The target is a MADF domain-containing protein from Obtectomera, a group of moths and butterflies; the sequence may cover just one domain. Its site is mostly helical, with exposed hydrophobic side chains, several charged ones and an adjoining loop.

Target sequence: MACSKEKEVLFNVLDLYRDMPYLWLKSHKDYSNQPLRTEGFRVLLEIYKTFDEKATVKTIKNKLMNMRTNANARFANELAAVFSRV

Starting design, a 94-residue minibinder: NNPPKYLLKLKLTITITSEEGETATIKASYELEGVPIDSGLMDKIRETVLFNLFILPFKNPIEIKKIVIELNFSLEDDKGKVVKEVKGLKLVVE

Structure prediction before any mutation:
């Protein structure tokens, strides 16, 4: 579990991340738009650096990927089952 | 010959509920280009739901007993004509 300071910083990161669907939604028209992706991750990195000054873009990308992987492990099978019934 | 692709307009609402009756809700809207009218449509919708289930419990750390997902979406052709519309599709995970 993230520590208290990291959790607070991650709240701010996630608010912006959600508003940048081109960074996480494969179906987004700009998903392969490298200038937008680069600027988006740069903005997220600047926020995360208030917790971890040594962070790089790779650091924040890996952090978000790991958090999403944990959520996927928790929810993905149940969602797949529920979506299969429609 | 390329199969037709559509603009998906999606509104989702996800509510999580604890055993004690605590609730938290997230609402999001998405517009996705290049969406097929077949099984790939639901895969793309599921991706948006899964992302919001990543965010909602992180911000609202309740002991989840129940998840209610409500989906409202439409598909539009390249002229803006709605060729499919689904309102009030509810999915429940318990």
């Amino acid at each position: 579990m993230a520590c208290s300071k990291e959790k607070e910083v991650l709240f701010n990161v996630l608010d912006l991340y959600r508003d940048m669907p081109y960074l996480w939604l494969k179906s987004h028209k700009d998903y392969s738009n490298q200038p937008l992706r680069t600027e988006g991750f740069r903005v997220l990195l600047e926020i995360y650096k208030t917790f971890d000054e040594k962070a790089t873009v790779k650091t924040i990308k890996n952090k978000l990927m790991n958090m999403r992987t944990n959520a996927n492990a928790r929810f993905a099978n149940e969602l797949a089952a529920v979506f299969s019934r429609v | 010959n390329n199969p037709p692709k559509y603009l998906l307009k999606l509104k989702l609402t996800i509510t999580i509920t604890s055993e004690e009756g605590e609730t938290a809700t997230i609402k999001a809207s998405y517009e996705l280009e290049g969406v097929p009218i077949d099984s790939g449509l639901m895969d793309k919708i599921r991706e948006t739901v899964l992302f919001n289930l990543f965010i909602l419990p992180f911000k609202n750390p309740i002991e989840i007993k129940k998840i209610v997902i409500e989906l409202n979406f439409s598909l539009e052709d390249d002229k803006g004509k709605v060729v499919k519309e689904v309102k009030g599709l509810k999915l429940v995970v318990e």

Nothing here is measured: structures and effects on binding all come from a model's predictions. Each trial mutates the baseline, the best binder so far. Mutated residues belong to the binder, and the residues they touch belong to the target.

## Trial 1

Problem: In the binder's helix, I45 touches target F83, L50 lies against N72, F75, A76 and L79, and P57 meets F75. What do I45->W, L50->M and P57->Y do?

Solution: They give a predicted gain and become the baseline. W45 has no steady contact, M50 trades A76 for F83, and Y57 keeps F75. Flexible methionine or the removal of a helix-straining proline may help, though neither is isolated.

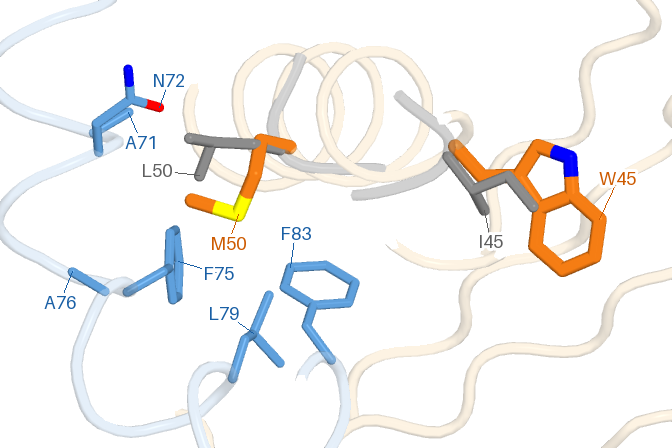
L50->M and I45->W near target N72, F75, L79 and F83, with old side chains gray, new ones orange and target residues blue. Dashes in these pictures mark polar contacts in a single prediction; the discussion ignores those that don't recur across predictions.

## Trial 2

Problem: Helix residue K44 now has no steady partner, while I55 touches target L14. How do K44->I and I55->V fare?

Solution: Another predicted gain, and both are kept. I44 reaches S27, and V55 touches R18 as well as L14. Compact hydrophobic groups plausibly fit these spots well.

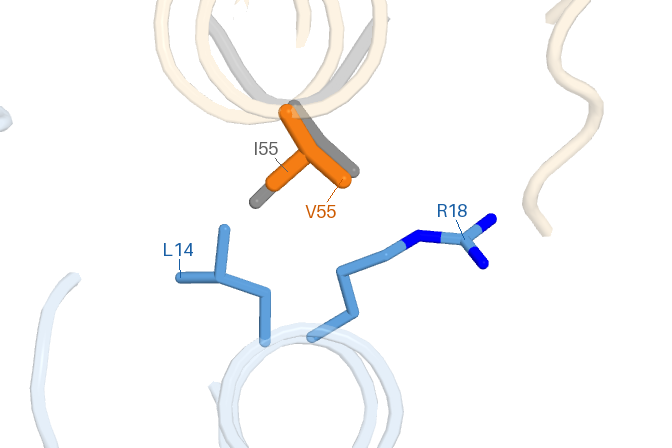
I55->V beside target L14 and R18.

## Trial 3

Problem: On the helix, R46 touches target F83, and F54 sits among L14, M67, R68 and A71. What follows from R46->Q and F54->R?

Solution: The result is a predicted loss. Q46 keeps F83, but R54 holds only R68. The likely cost is replacing a well-packed ring with a positive charge beside another arginine.

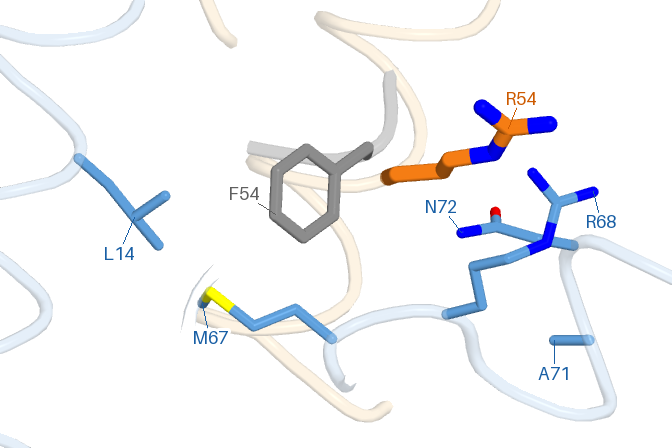
F54->R among target L14, M67, R68 and A71.

## Trial 4

Problem: Strand residue L32 touches target L25; helix residue E47 meets L25 and K26, hydrogen-bonding to the latter's backbone; strand residue L91 covers V82, F83 and V86. What about L32->V, E47->W and L91->R?

Solution: A large loss is predicted. V32 shifts to H28, W47 loses K26, and R91 keeps only V82 while approaching the target's R85. Lost packing and charge repulsion probably both contribute.

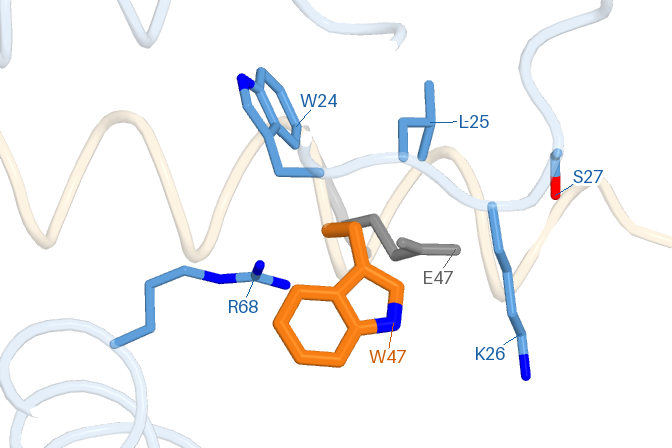
E47->W near target L25 and K26.

## Trial 5

Problem: In the helix, E47 contacts target L25 and K26, and N52 hydrogen-bonds to R18. What happens with E47->K and N52->D?

Solution: They bring a large predicted loss. D52 forms a salt bridge with R18, but binder residues I26, K27 and Y30 lose their contacts with that arginine, and K47 loses K26. One new ion pair apparently cannot repay the disruption.

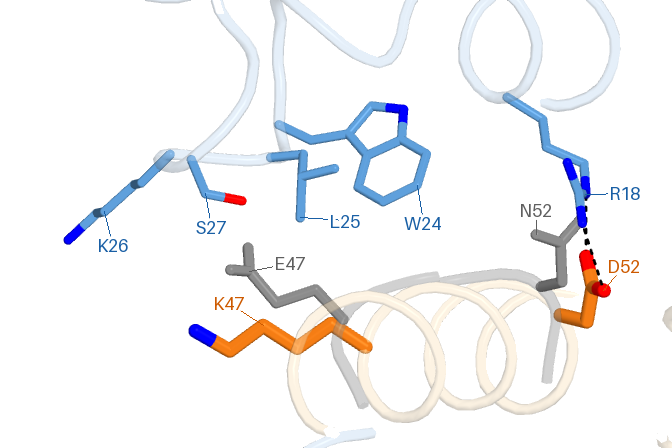
E47->K and N52->D near target R18, L25 and K26.

## Trial 6

Problem: Strand residue T25 has no steady contact. On the helix, W45 now touches target F83 and V86, and F51 sits among Y17, R18, W24 and R68. What do T25->S, W45->I and F51->L do?

Solution: This is a predicted gain, and the new baseline. S25 remains unengaged, the restored I45 touches F83, and L51 keeps the ring's partners. Binder L32 adds target P21, and I44 adds L25. Smaller side chains may let the surfaces settle together.

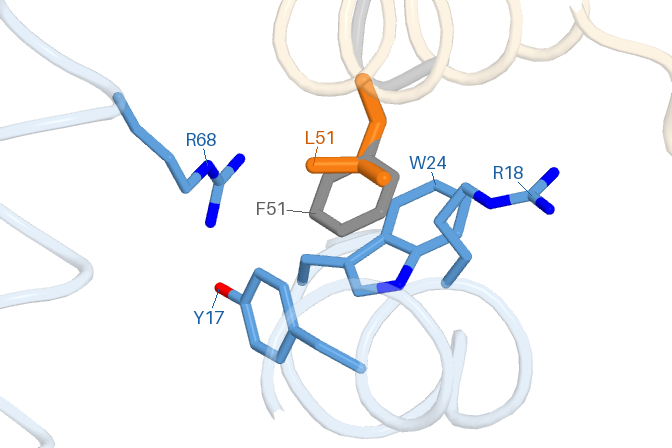
F51->L among target Y17, R18, W24 and R68.

## Trial 7

Problem: In the helix, V55 touches target L14 and R18, and F58 spans K7, L10, F11, L14 and M67. Loop residue I64 meets F75. How do V55->E, F58->L and I64->W fare?

Solution: The predicted loss is large. L58 only grazes F11 and L14, E55 pairs with R18 but nears the negative D15, and W64 keeps F75. An underfilled hydrophobic patch and repulsion are plausible causes.

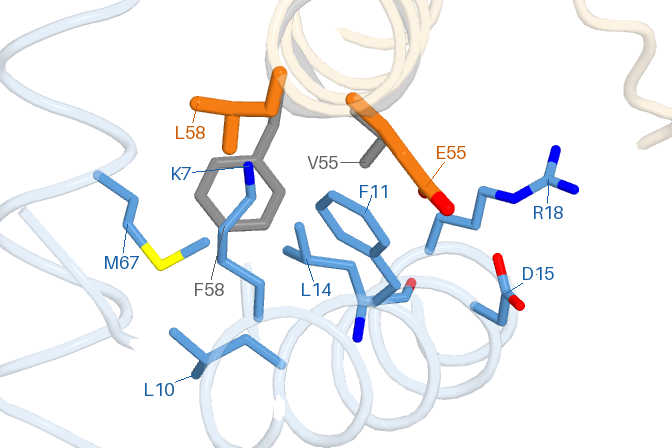
F58->L and V55->E near target F11, L14, D15 and R18.

## Trial 8

Problem: Helix residue R46 touches target L79 and F83; on the strands, L71 meets F83 and V92 grazes V82. What comes of R46->L, L71->V and V92->I?

Solution: Predicted binding is about unchanged, so the baseline stays. L46 adds A80, V71 loses its contact, and I92 still grazes V82. Small effects may cancel.

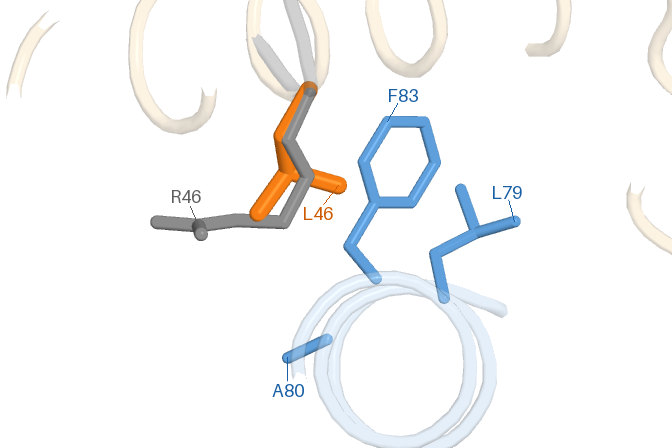
R46->L beside target L79, A80 and F83.

## Trial 9

Problem: Strand residue A28 grazes target R18. On the helix, I44 touches L25 and S27, and M50 covers N72, F75, A76 and L79. What about A28->Y, I44->Y and M50->Y?

Solution: Together they produce a predicted loss. Y28 takes over binder Y30's contacts with W24 and the R18 backbone, Y44 adds a hydrogen bond to the S27 backbone, and Y50 loses F75 and A76. The rings seem to displace useful packing.

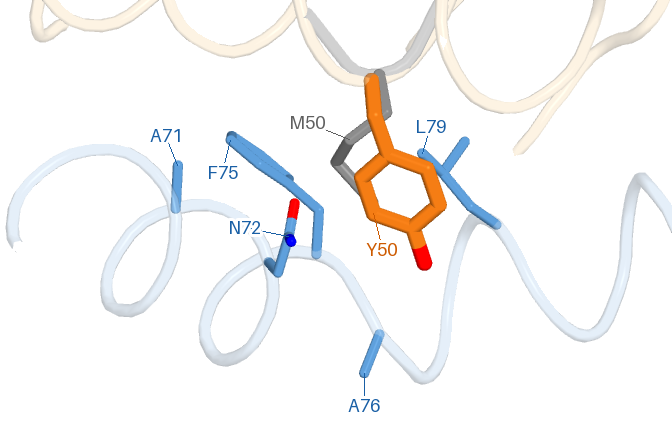
M50->Y near target N72, F75, A76 and L79.

## Trial 10

Problem: Along the helix, I45 touches target F83, F54 meets L14, M67, R68 and A71, and Y57 rests on F75. What do I45->W, F54->D and Y57->D do?

Solution: A large predicted loss follows, and the binder can no longer be placed reliably. W45 appeared in an earlier baseline, so suspicion falls on the aspartates, which are costly to bury against hydrophobic surface.

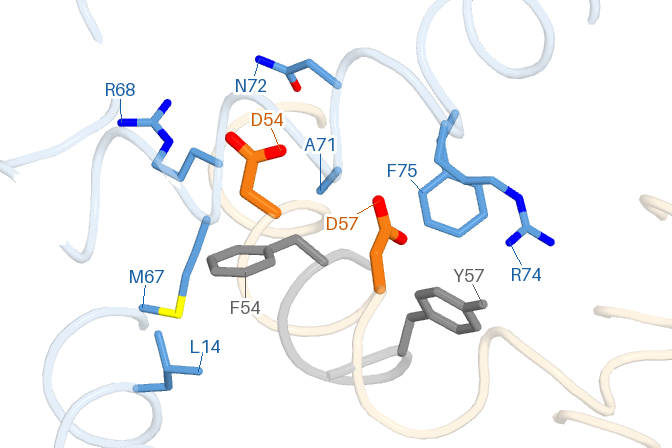
F54->D and Y57->D, laid onto the baseline's pose, near target L14, M67, R68 and F75.

## Trial 11

Problem: Strand residue I26 touches target R18. Helix residue V55 meets L14 and R18, and F58 spans K7, L10, F11, L14 and M67. How do I26->K, V55->A and F58->Y fare?

Solution: They cause a large predicted loss. K26 in the binder puts positive charge near R18, A55 loses R18, and Y58 keeps its partners. Disturbance around R18 is a likely cause, though the added hydroxyl could also cost.

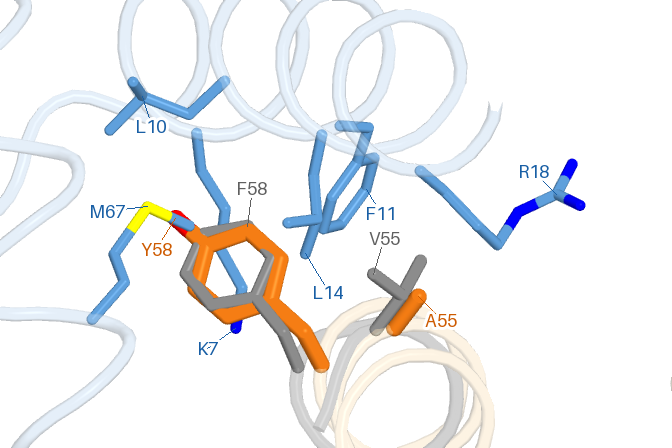
F58->Y and V55->A near target F11, L14, R18 and M67.

## Trial 12

Problem: Mid-helix, M50 covers target N72, F75, A76 and L79; L51 meets Y17, R18, W24 and R68; N52 hydrogen-bonds to R18. What follows from M50->R, L51->I and N52->K?

Solution: The model predicts a large loss and finds no dependable binding arrangement. New contacts cannot be read, but added positive charges probably suit neither the hydrophobic patch nor R18.

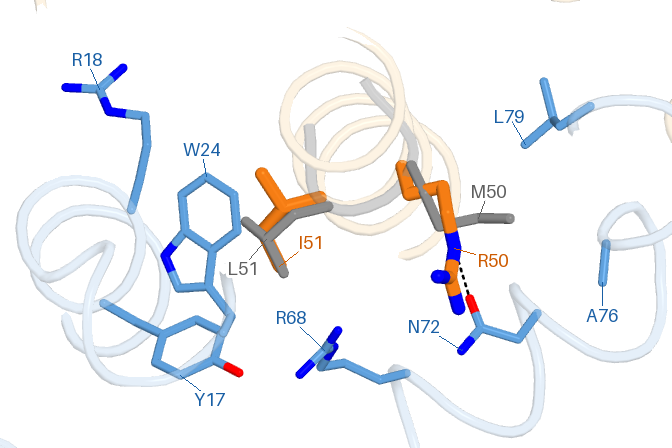
L51->I and M50->R near target R18, W24, N72 and L79.

## Trial 13

Problem: Strand residue Y30 touches target P21 and W24 and hydrogen-bonds to the R18 backbone, L32 meets P21 and L25, and helix residue L51 meets Y17, R18, W24 and R68. What about Y30->W, L32->P and L51->M?

Solution: The outcome is a predicted loss. M51 keeps its partners, but W30 loses the hydrogen bond and trades W24 for L25, and P32 disengages. Proline may distort the strand, whose I26, K27 and E33 also lose contacts.

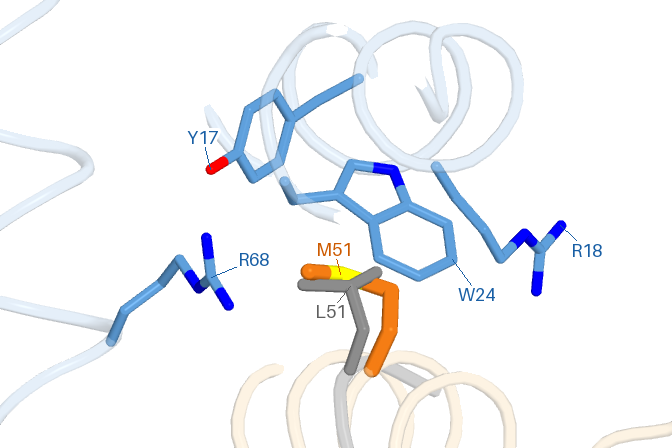
L51->M among target Y17, R18, W24 and R68.

## Trial 14

Problem: On the binder's last strand, L89 touches target V86, and V93 meets E78 and V82. What do L89->I and V93->A do?

Solution: There is little predicted change, and neither is kept. I89 disengages and A93 retains only E78, suggesting that these edge contacts matter little or are compensated.

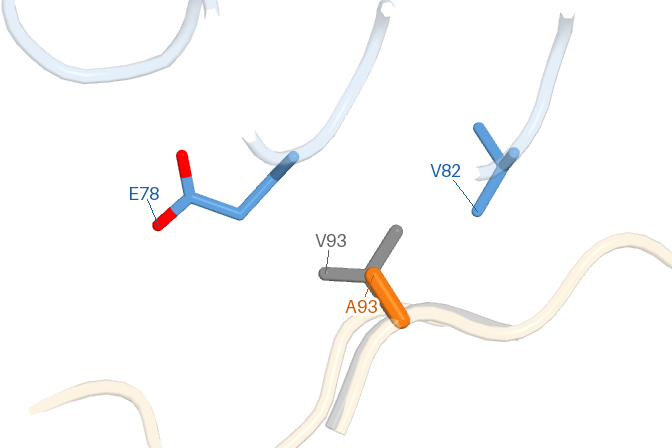
V93->A beside target E78 and V82.

## Trial 15

Problem: Strand residue Y30 contacts target R18, P21 and W24. On the helix, F54 meets L14, M67, R68 and A71, and K59 touches F11 and pairs with D15. How do Y30->W, F54->W and K59->Q fare?

Solution: Here the predicted loss is large. W54 adds Y17, Q59 swaps the salt bridge for a hydrogen bond, and W30 gains L25 but loses R18 and P21. The bulkier rings may fit poorly, although contacts alone hardly explain the drop's size.

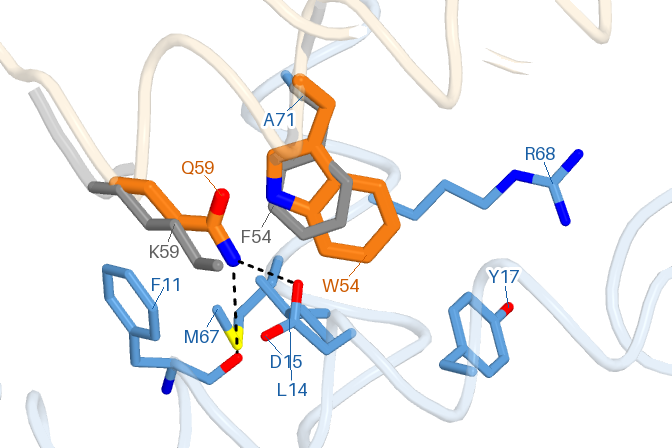
F54->W and K59->Q near target F11, D15, Y17 and R68.

## Trial 16

Problem: Strand residue E33 touches target K29, and helix residue T48 meets W24. What comes of E33->L and T48->I?

Solution: Neither gain nor loss is predicted, so the baseline stands. L33 keeps K29 and I48 adds L25. Extra hydrophobicity here seems to buy little.

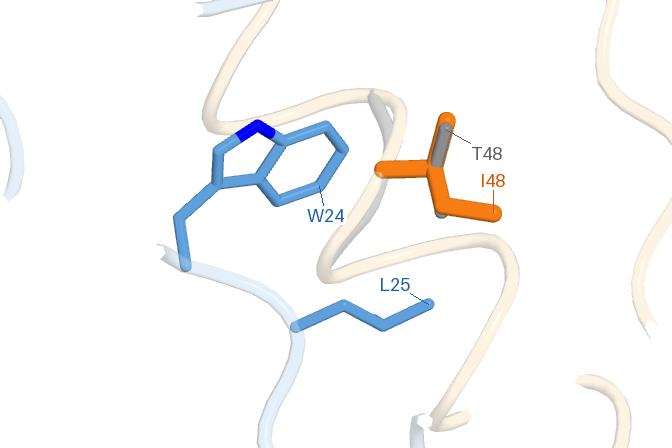
T48->I beside target W24 and L25.

## Trial 17

Problem: Near the helix's end, Y57 rests on target F75, and K59 touches F11 and pairs with D15. What about Y57->H and K59->N?

Solution: Predicted binding holds level, and the baseline remains. H57 touches R74 and F75, while N59 keeps only F11. The salt bridge appears dispensable, unless histidine offsets its loss.

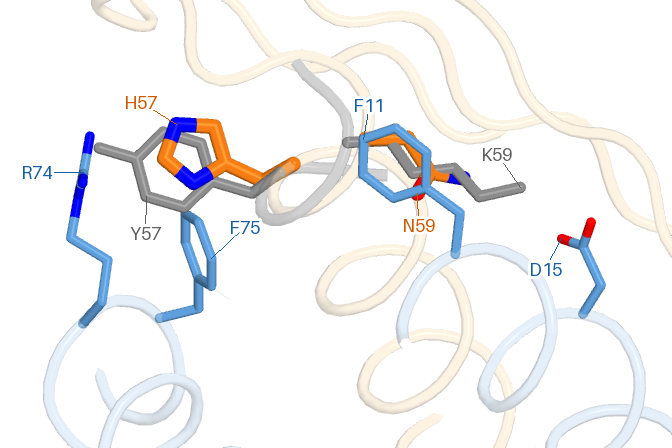
K59->N and Y57->H near target F11, D15, R74 and F75.

## Trial 18

Problem: Strand residue I26 touches target R18; on the helix, I44 meets L25 and S27, and V55 meets L14 and R18. What do I26->V, I44->E and V55->Q do?

Solution: They yield a predicted loss. V26 only grazes R18, E44 hydrogen-bonds to S27, and Q55 hydrogen-bonds to D15, which loses its salt bridge with binder K59. The new polar bonds probably do not make up for weaker hydrophobic packing.

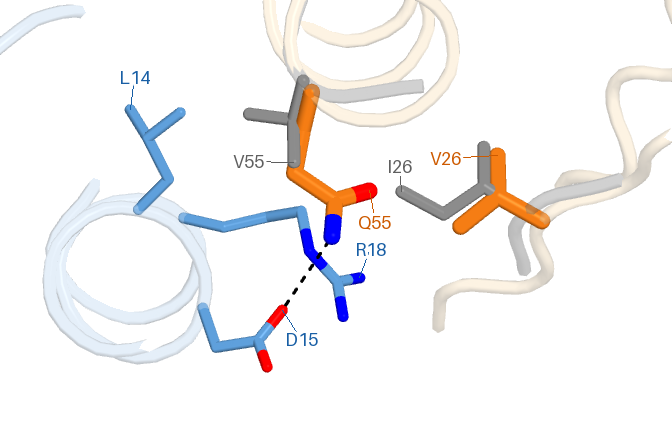
V55->Q and I26->V near target L14, D15 and R18.

## What the target wants

The best design comes from trial 6 and carries T25->S, K44->I, L50->M, F51->L, I55->V and P57->Y. It shows a large predicted gain over the start, with a confidently modelled interface.

Final design: NNPPKYLLKLKLTITITSEEGETASIKASYELEGVPIDSGLMDIIRETVMLNLFVLYFKNPIEIKKIVIELNFSLEDDKGKVVKEVKGLKLVVE

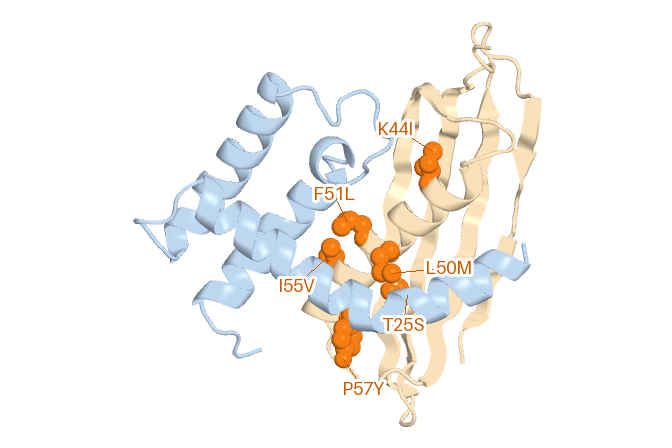
The final complex, with target pale blue, binder pale orange and side chains that differ from the start as orange spheres.

Because mutations came in groups, individual roles remain inferences. The predictions favor a hydrophobic helix face on the binder: phenylalanine at 54 and 58 against the target's L14 and M67, leucine at 51 beside W24, compact valine at 55, methionine at 50 and a ring at 57 against F75, and isoleucine at 44 by the loop.

Around the target's R18, they favor keeping the binder's I26, Y30 and N52, which supply packing and hydrogen bonds. Binder L32 and E47 beside target L25, and L91 against V82 and F83, also look worth preserving. Binder positions 33, 48, 59, 89 and 93 appear more tolerant.

The predictions disfavor charges on the hydrophobic face, positive groups near the target's arginines, and larger rings at binder positions 30, 50 and 54. A new hydrogen bond or salt bridge is not expected to help if it displaces the packing around it.